User: The target is an HTH LytTR-type domain-containing protein from Bacillota.

Target sequence: MKLIFKTDKNMAAETALIFTHPNEQRIKQQIEIAVQTNGKTITALNALNNRNIQVPIQAILIVESEERMCNLRLTTGEMYLYMKRLKYAEVDFCSNGFIRINNQMIVNIKEVQQFAPTANARIEIILSDGSTYFISRHYIKNFRRALS

Starting binder: QSKPSVSFEVDEERRLIIARIILPRLYVNIIRRNLTEAVQRAVGDAAALTFSLRERGVEGEVEVIAEIRFN

Folding the sequences together gives this model.
Amino acid sequence: MKLIFKTDKNMAAETALIFTHPNEQRIKQQIEIAVQTNGKTITALNALNNRNIQVPIQAILIVESEERMCNLRLTTGEMYLYMKRLKYAEVDFCSNGFIRINNQMIVNIKEVQQFAPTANARIEIILSDGSTYFISRHYIKNFRRALS
Amino acid sequence: QSKPSVSFEVDEERRLIIARIILPRLYVNIIRRNLTEAVQRAVGDAAALTFSLRERGVEGEVEVIAEIRFN
């Protein structure tokens, strides 16, 4: 915030007037709230340097099964390891807007941009990064519940 | 390091508010979504919001530049 001080000898002593544009104050206040990073994090492993990193859960696009653990793919394209099998990851992520869509994958519902049914009683989804996946018949009920 | 810093610049001639936000790269898309929602809530269609990114010399940090231009 930039402050400009002016004097006016016609004002009462020990008084000051402060004028701000209403849109400037409302916008700045909303921006200051919006940039707060108070969300939940999880610990993941960077396989390239073998170091642990705290990842905000809402930064994760996809959790995908790989061997005895999961790959986390972030909306920024970065990938980290989650040292649990997919069935346990599903429990860890389910209260944070993640749903299982097939035997290999859990997705962040907030990152689903488009979806449409297919001929084989599946649902095609398009994620925010443009990637396309299918929700298996077994998991469709959970997907529709997450949307409502 | 994990705490974002925010600075503002106002250009009244161009009807522009510029917010510069320094934060960890992992938060970029969360912040973009939050800012889009906040600006829409505050001013709706009265302003257009654009984003740009600037890499910083500190690994894992970026600068998000949010420009809010009023009609």

Model: Every structure and outcome here is a computed prediction, with nothing measured in a lab.

User: Should I prioritize Y27->K when choosing which binders to make?

Model: No, predicted binding falls sharply. Binder Y27 rests against target T37 and P56, and the lysine variant has no reliable placement. A flexible, charged chain probably replaces that broad ring poorly.

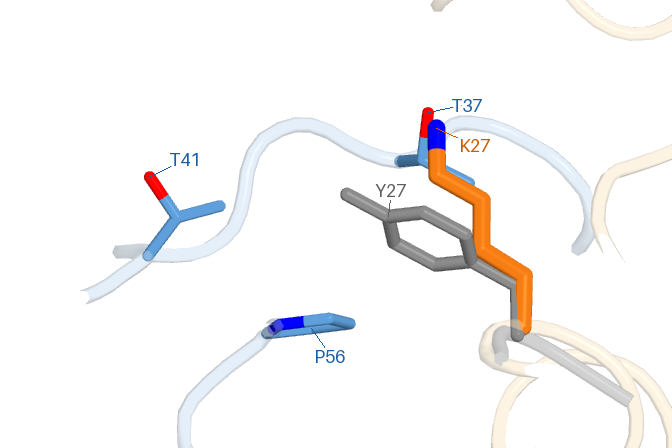
Y27->K overlaid on the earlier pose near target T37, T41 and P56, with the old side chain gray, the new orange and target residues blue. Here and below, any dashes link polar atoms that lie close in one sampled model; the discussion ignores those that don't recur across predictions.

User: If the binder carries V43->A, does binding get stronger?

Model: No, it is predicted to stay about the same, so V43 remains. Alanine loses valine's contact with target I27, and neighboring contacts with target I31 and R26 also go, apparently at little cost.

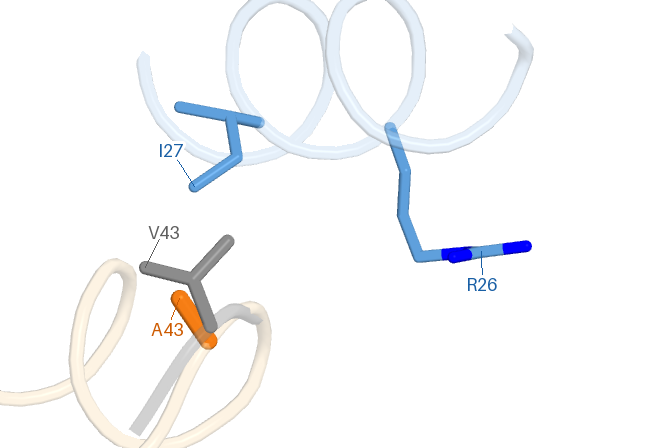
V43->A beside target R26 and I27.

User: True or false: S2->L with L26->M favors binding.

Model: True, predicted binding improves greatly, and both carry forward. Binder S2 only grazes target T37, whereas L2 lies against it and their backbones hydrogen-bond. Binder M26 keeps target I53 and P56, trading L74 for Y80. Either a better-anchored loop or methionine's flexible fit could be responsible.

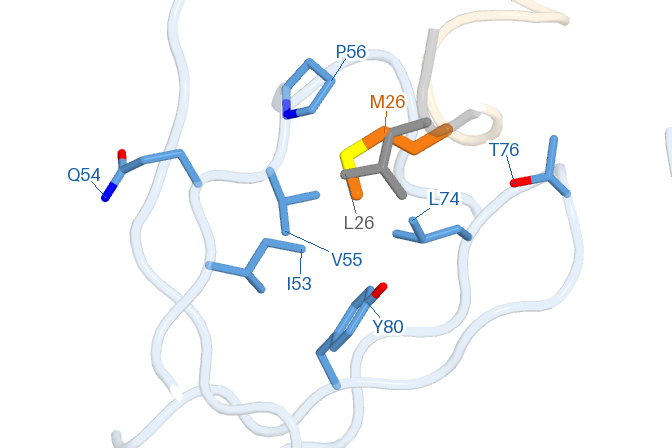
L26->M among target I53, P56, L74 and Y80.

User: Should I prioritize F8->Y, N34->M and I68->Y together?

Model: No, predicted binding drops steeply, leaving no dependable pose. Beforehand, binder F8 contacts target K28, I31 and E32, and binder N34 hydrogen-bonds to target A34's backbone. Methionine cannot donate that bond, and the tyrosines add bulk, but these effects are not separated.

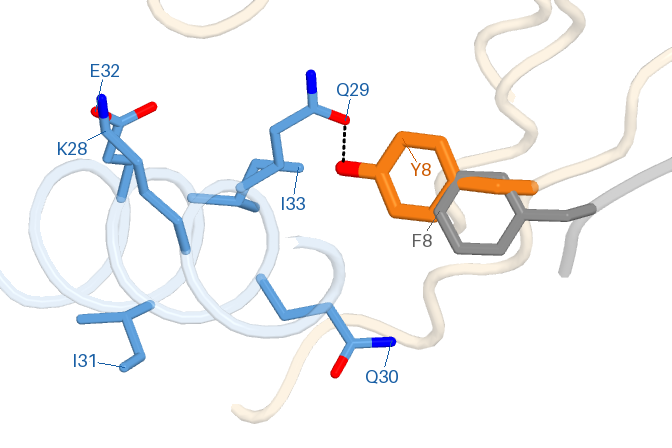
F8->Y near target K28, I31 and E32.

User: Would R25->P with M26->P strengthen binding?

Model: No, modelled binding is far weaker, and the binder's position becomes uncertain. Binder R25 ordinarily meets target E78, while M26 covers target I53, P56 and Y80. Two prolines remove those side chains and may distort the helix.

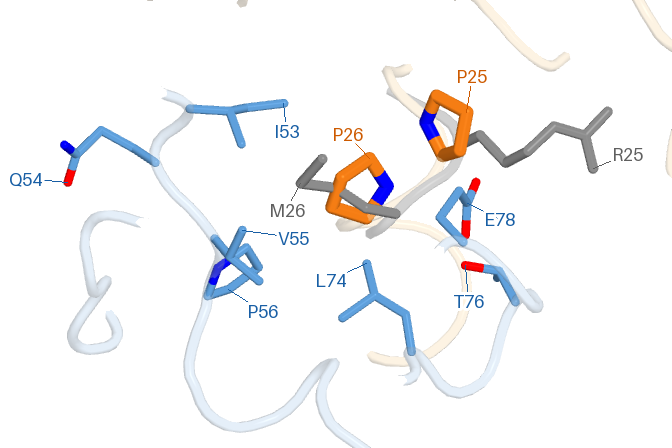
R25->P and M26->P overlaid on the earlier pose near target I53, P56 and E78.

User: True or false: combining M26->L, Y27->E and I31->D improves on the best design so far.

Model: False; predicted binding is much worse, with no convincing pose. Leucine merely restores the starting residue. The likelier problem is placing acids where binder Y27 meets target T37 and P56, and binder I31 meets nonpolar target V35.

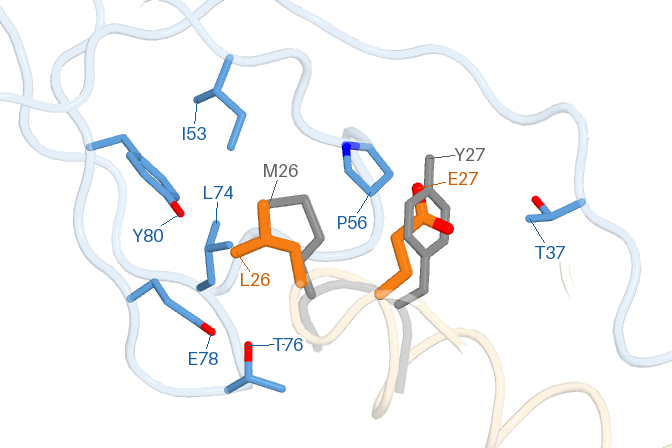
M26->L and Y27->E overlaid on the earlier pose near target T37, I53 and P56.

User: Is K3->P worth prioritizing?

Model: No, expected binding falls sharply. Binder K3 touches target Q36, and the proline variant cannot be placed reliably. Proline's restricted backbone may disturb the loop that pairs with target T37.

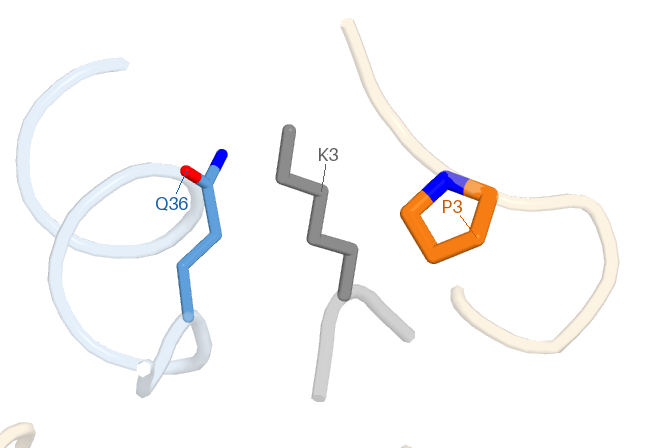
K3->P overlaid on the earlier pose beside target Q36.

User: If the binder carries M26->N and A42->D, does binding strengthen?

Model: No, it weakens greatly in the prediction, and no clear pose emerges. Asparagine puts a polar group where methionine meets target I53, P56 and Y80. Aspartate adds charge where alanine skims target R26, I27 and Q30. Either could disrupt nonpolar packing.

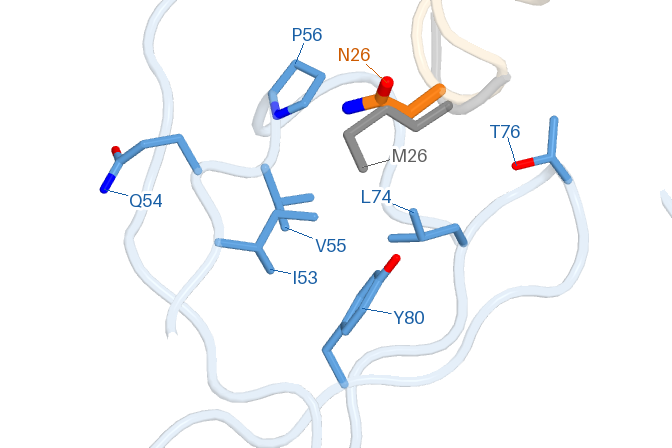
M26->N overlaid on the earlier pose near target I53, P56 and Y80.

User: True or false: L2->S, Y27->H and N34->R together favor binding.

Model: False; they strongly disfavor predicted binding and leave the pose unresolved. They replace two binder side chains touching target T37, plus the asparagine bonded to target A34. Reduced packing or arginine's bulk could contribute.

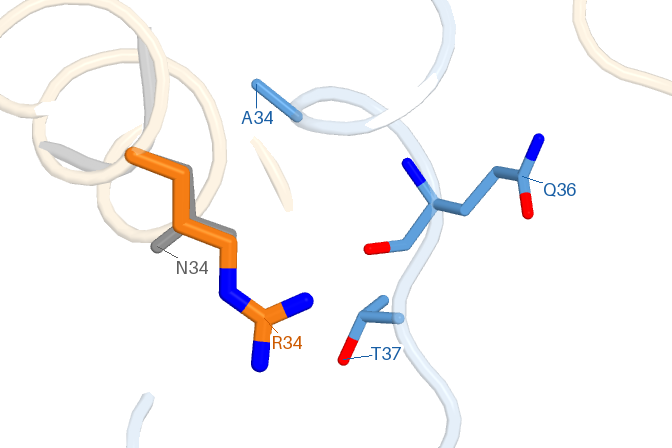
N34->R overlaid on the earlier pose near target A34, Q36 and T37.

User: Should I prioritize L35->V?

Model: There is no particular reason to; predicted binding is essentially unchanged, so it is not adopted here. The shorter side chain keeps target I31 but loses target V35. New contacts, including binder V39 against target I31, may compensate.

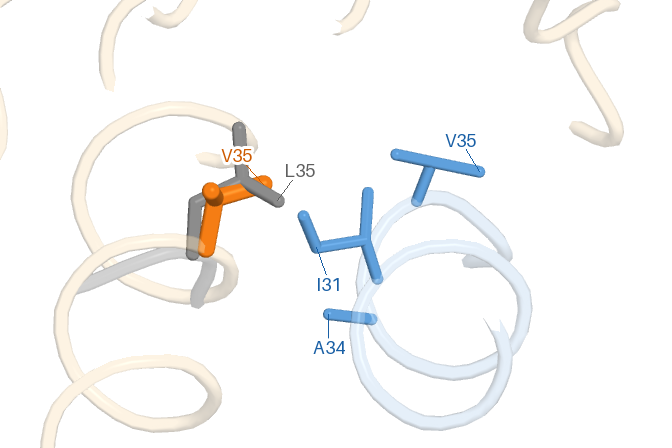
L35->V beside target I31, A34 and V35.

User: Would Q1->H with L2->V make binding stronger?

Model: No, it is expected to weaken. Histidine preserves the contact with target N38, but valine loses leucine's packing against target T37, though a hydrogen bond remains. Binder K3 also leaves target Q36, suggesting a looser loop.

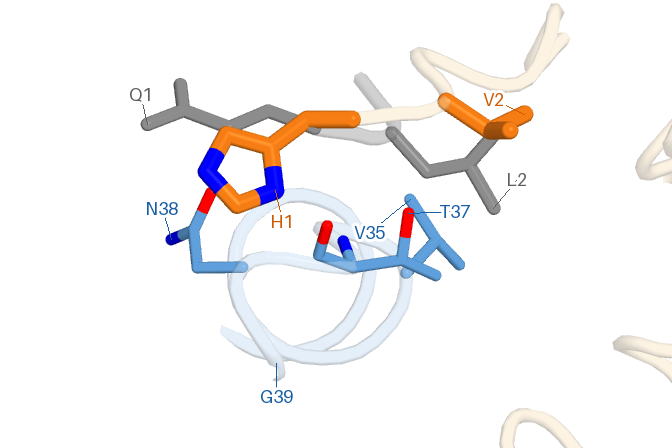
Q1->H and L2->V near target T37 and N38.

User: True or false: R25->E with I31->G favors binding.

Model: False; computed binding is far poorer, without a trustworthy pose. Glutamate may repel target E78, which arginine contacts. Glycine removes the side chain touching target V35 and may destabilize the binder's helix.

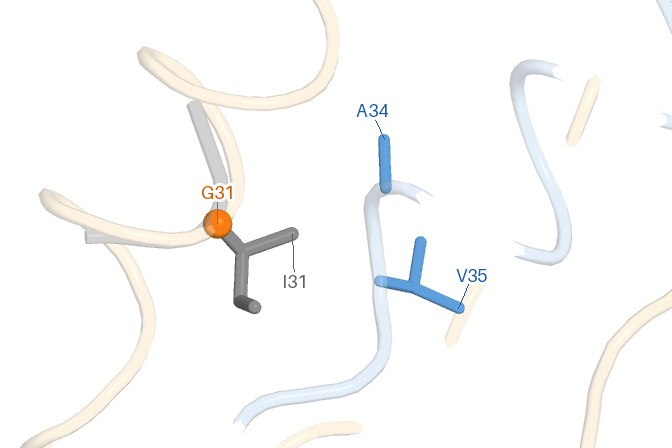
I31->G overlaid on the earlier pose near target A34 and V35.

User: Should I prioritize R15->F, L35->V and A42->I together?

Model: Yes, predicted binding rises, and all three carry forward. Binder I42 settles against target R26, I27 and Q30, which alanine hardly reaches. Filling that space is the likeliest explanation, though it is not isolated: binder position 15 has no consistent target contact before or after, and L35->V alone changes little.

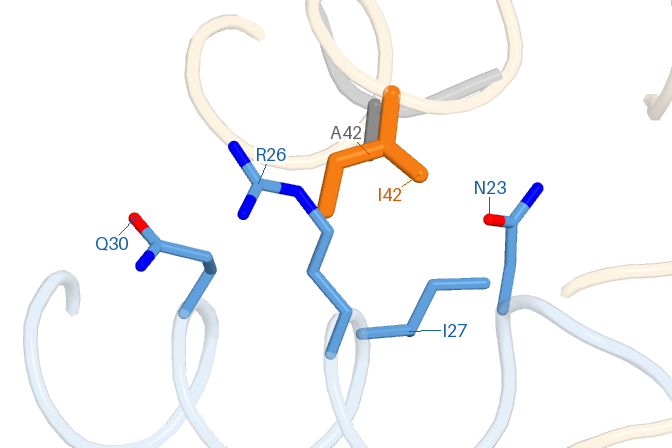
A42->I among target N23, R26, I27 and Q30.

User: With R25->K, Y27->Q and I30->Y, does binding get stronger?

Model: No, it is predicted to weaken considerably. Binder K25 loses arginine's salt bridge to target E78, and binder Q27 loses target T37 and scarcely reaches P56. Binder Y30 retains target P56, Q58 and A59, so the first two mutations look more suspect.

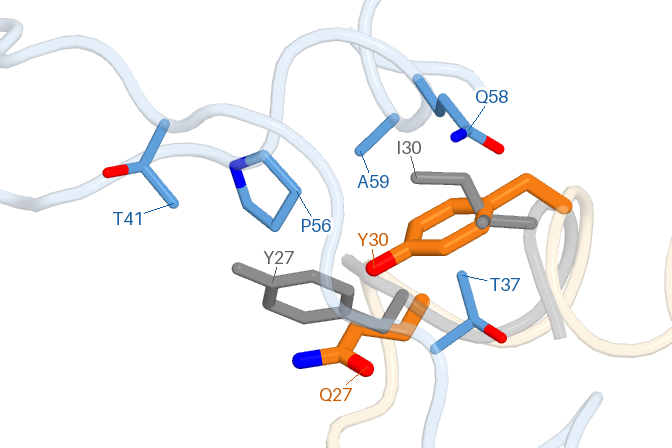
I30->Y and Y27->Q near target T37, P56, Q58 and A59.

User: True or false: F8->Y alone improves on the best design so far.

Model: False; predicted binding is far worse. Tyrosine keeps the contacts with target K28, I31 and E32, even adding hydrogen bonds to K28's backbone and E32, while binder I17 loses target I27. The contacts do not explain so large a drop; burying the hydroxyl may be costly.

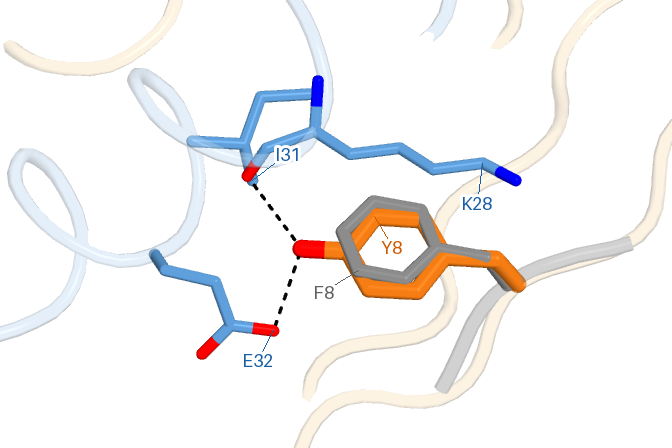
F8->Y beside target K28, I31 and E32.

User: Does I21->V deserve priority?

Model: Yes, predicted binding rises, and it joins the best design so far. Valine only brushes target V35, which isoleucine contacts fully, while binder V6 gains target E32. A smaller side chain may let neighboring residues settle closer.

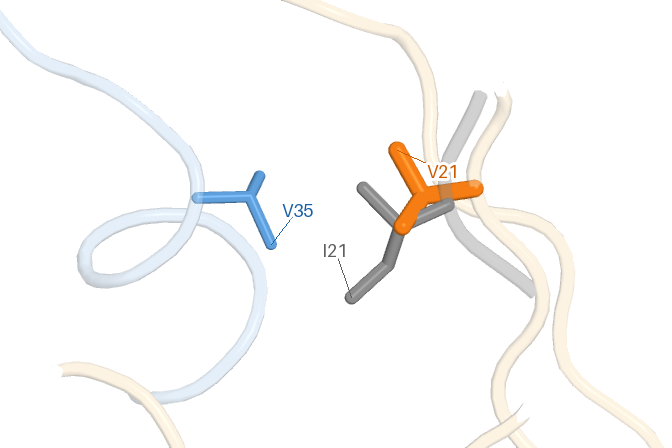
I21->V beside target V35.

User: Would V10->I, Y27->L and V43->S together strengthen binding?

Model: No, modelled binding weakens severely, with no credible placement. Beforehand, binder V10 touches target E24, Y27 touches target T37 and P56, and V43 touches target I27. Losing the tyrosine is a plausible cause, as with its other replacements, but all three could matter.

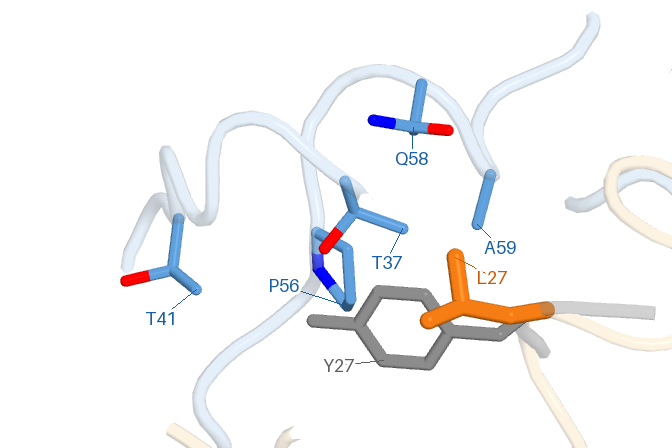
Y27->L near target T37, T41 and P56.

User: True or false: A19->L with V43->A favors binding.

Model: False; predicted binding falls a long way. Binder L19 still touches target I31, but A43 hardly reaches target I27, and the binder's loop loses its backbone bond to target T37. Since V43->A alone is neutral in the starting design, leucine's bulk probably shifts the fit.

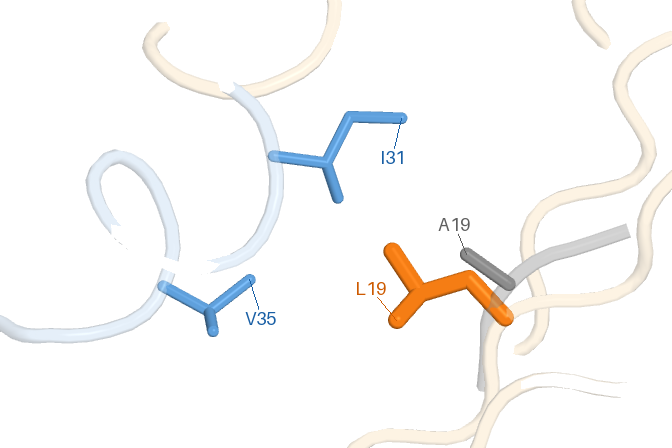
A19->L beside target I31 and V35.

User: Which design is best overall, and what does this target want?

Model: The best carries S2->L, R15->F, I21->V, L26->M, L35->V and A42->I, with a confidently modelled interface and far better predicted binding than the start.

Final binder: QLKPSVSFEVDEERFLIIARVILPRMYVNIIRRNVTEAVQRIVGDAAALTFSLRERGVEGEVEVIAEIRFN

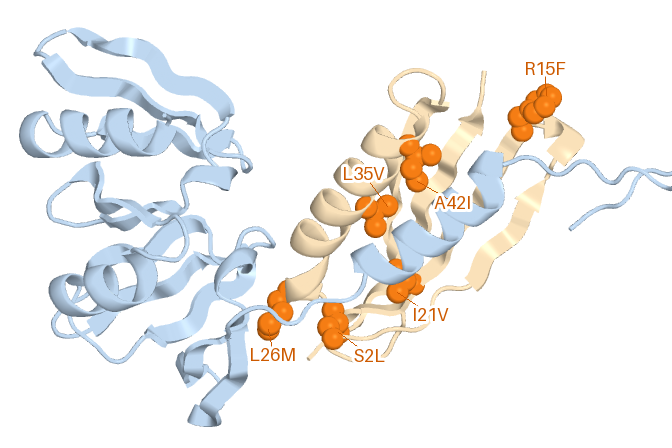
The final complex, with the target pale blue, the binder pale orange and side chains that differ from the start as orange spheres.

The predictions favor closely fitted nonpolar packing. Along the target helix spanning I27, I31 and V35, they favor binder F8 and I31, probably with a larger hydrophobic residue at 42 and small ones at 19 and 21. Around target P56, they favor binder Y27, flanked by hydrophobic M26 and I30. The binder's loop appears best anchored by L2 and K3 against target T37 and Q36. Binder R25 and N34 remain beside target E78 and A34, though neither is varied alone.

The predictions argue against tyrosine at binder position 8, proline at 3 and lysine at 27. Less directly, combined mutations caution against other replacements of Y27, proline or glycine in the contacting helix, polar or acidic groups at nonpolar contacts, and extra bulk at 19.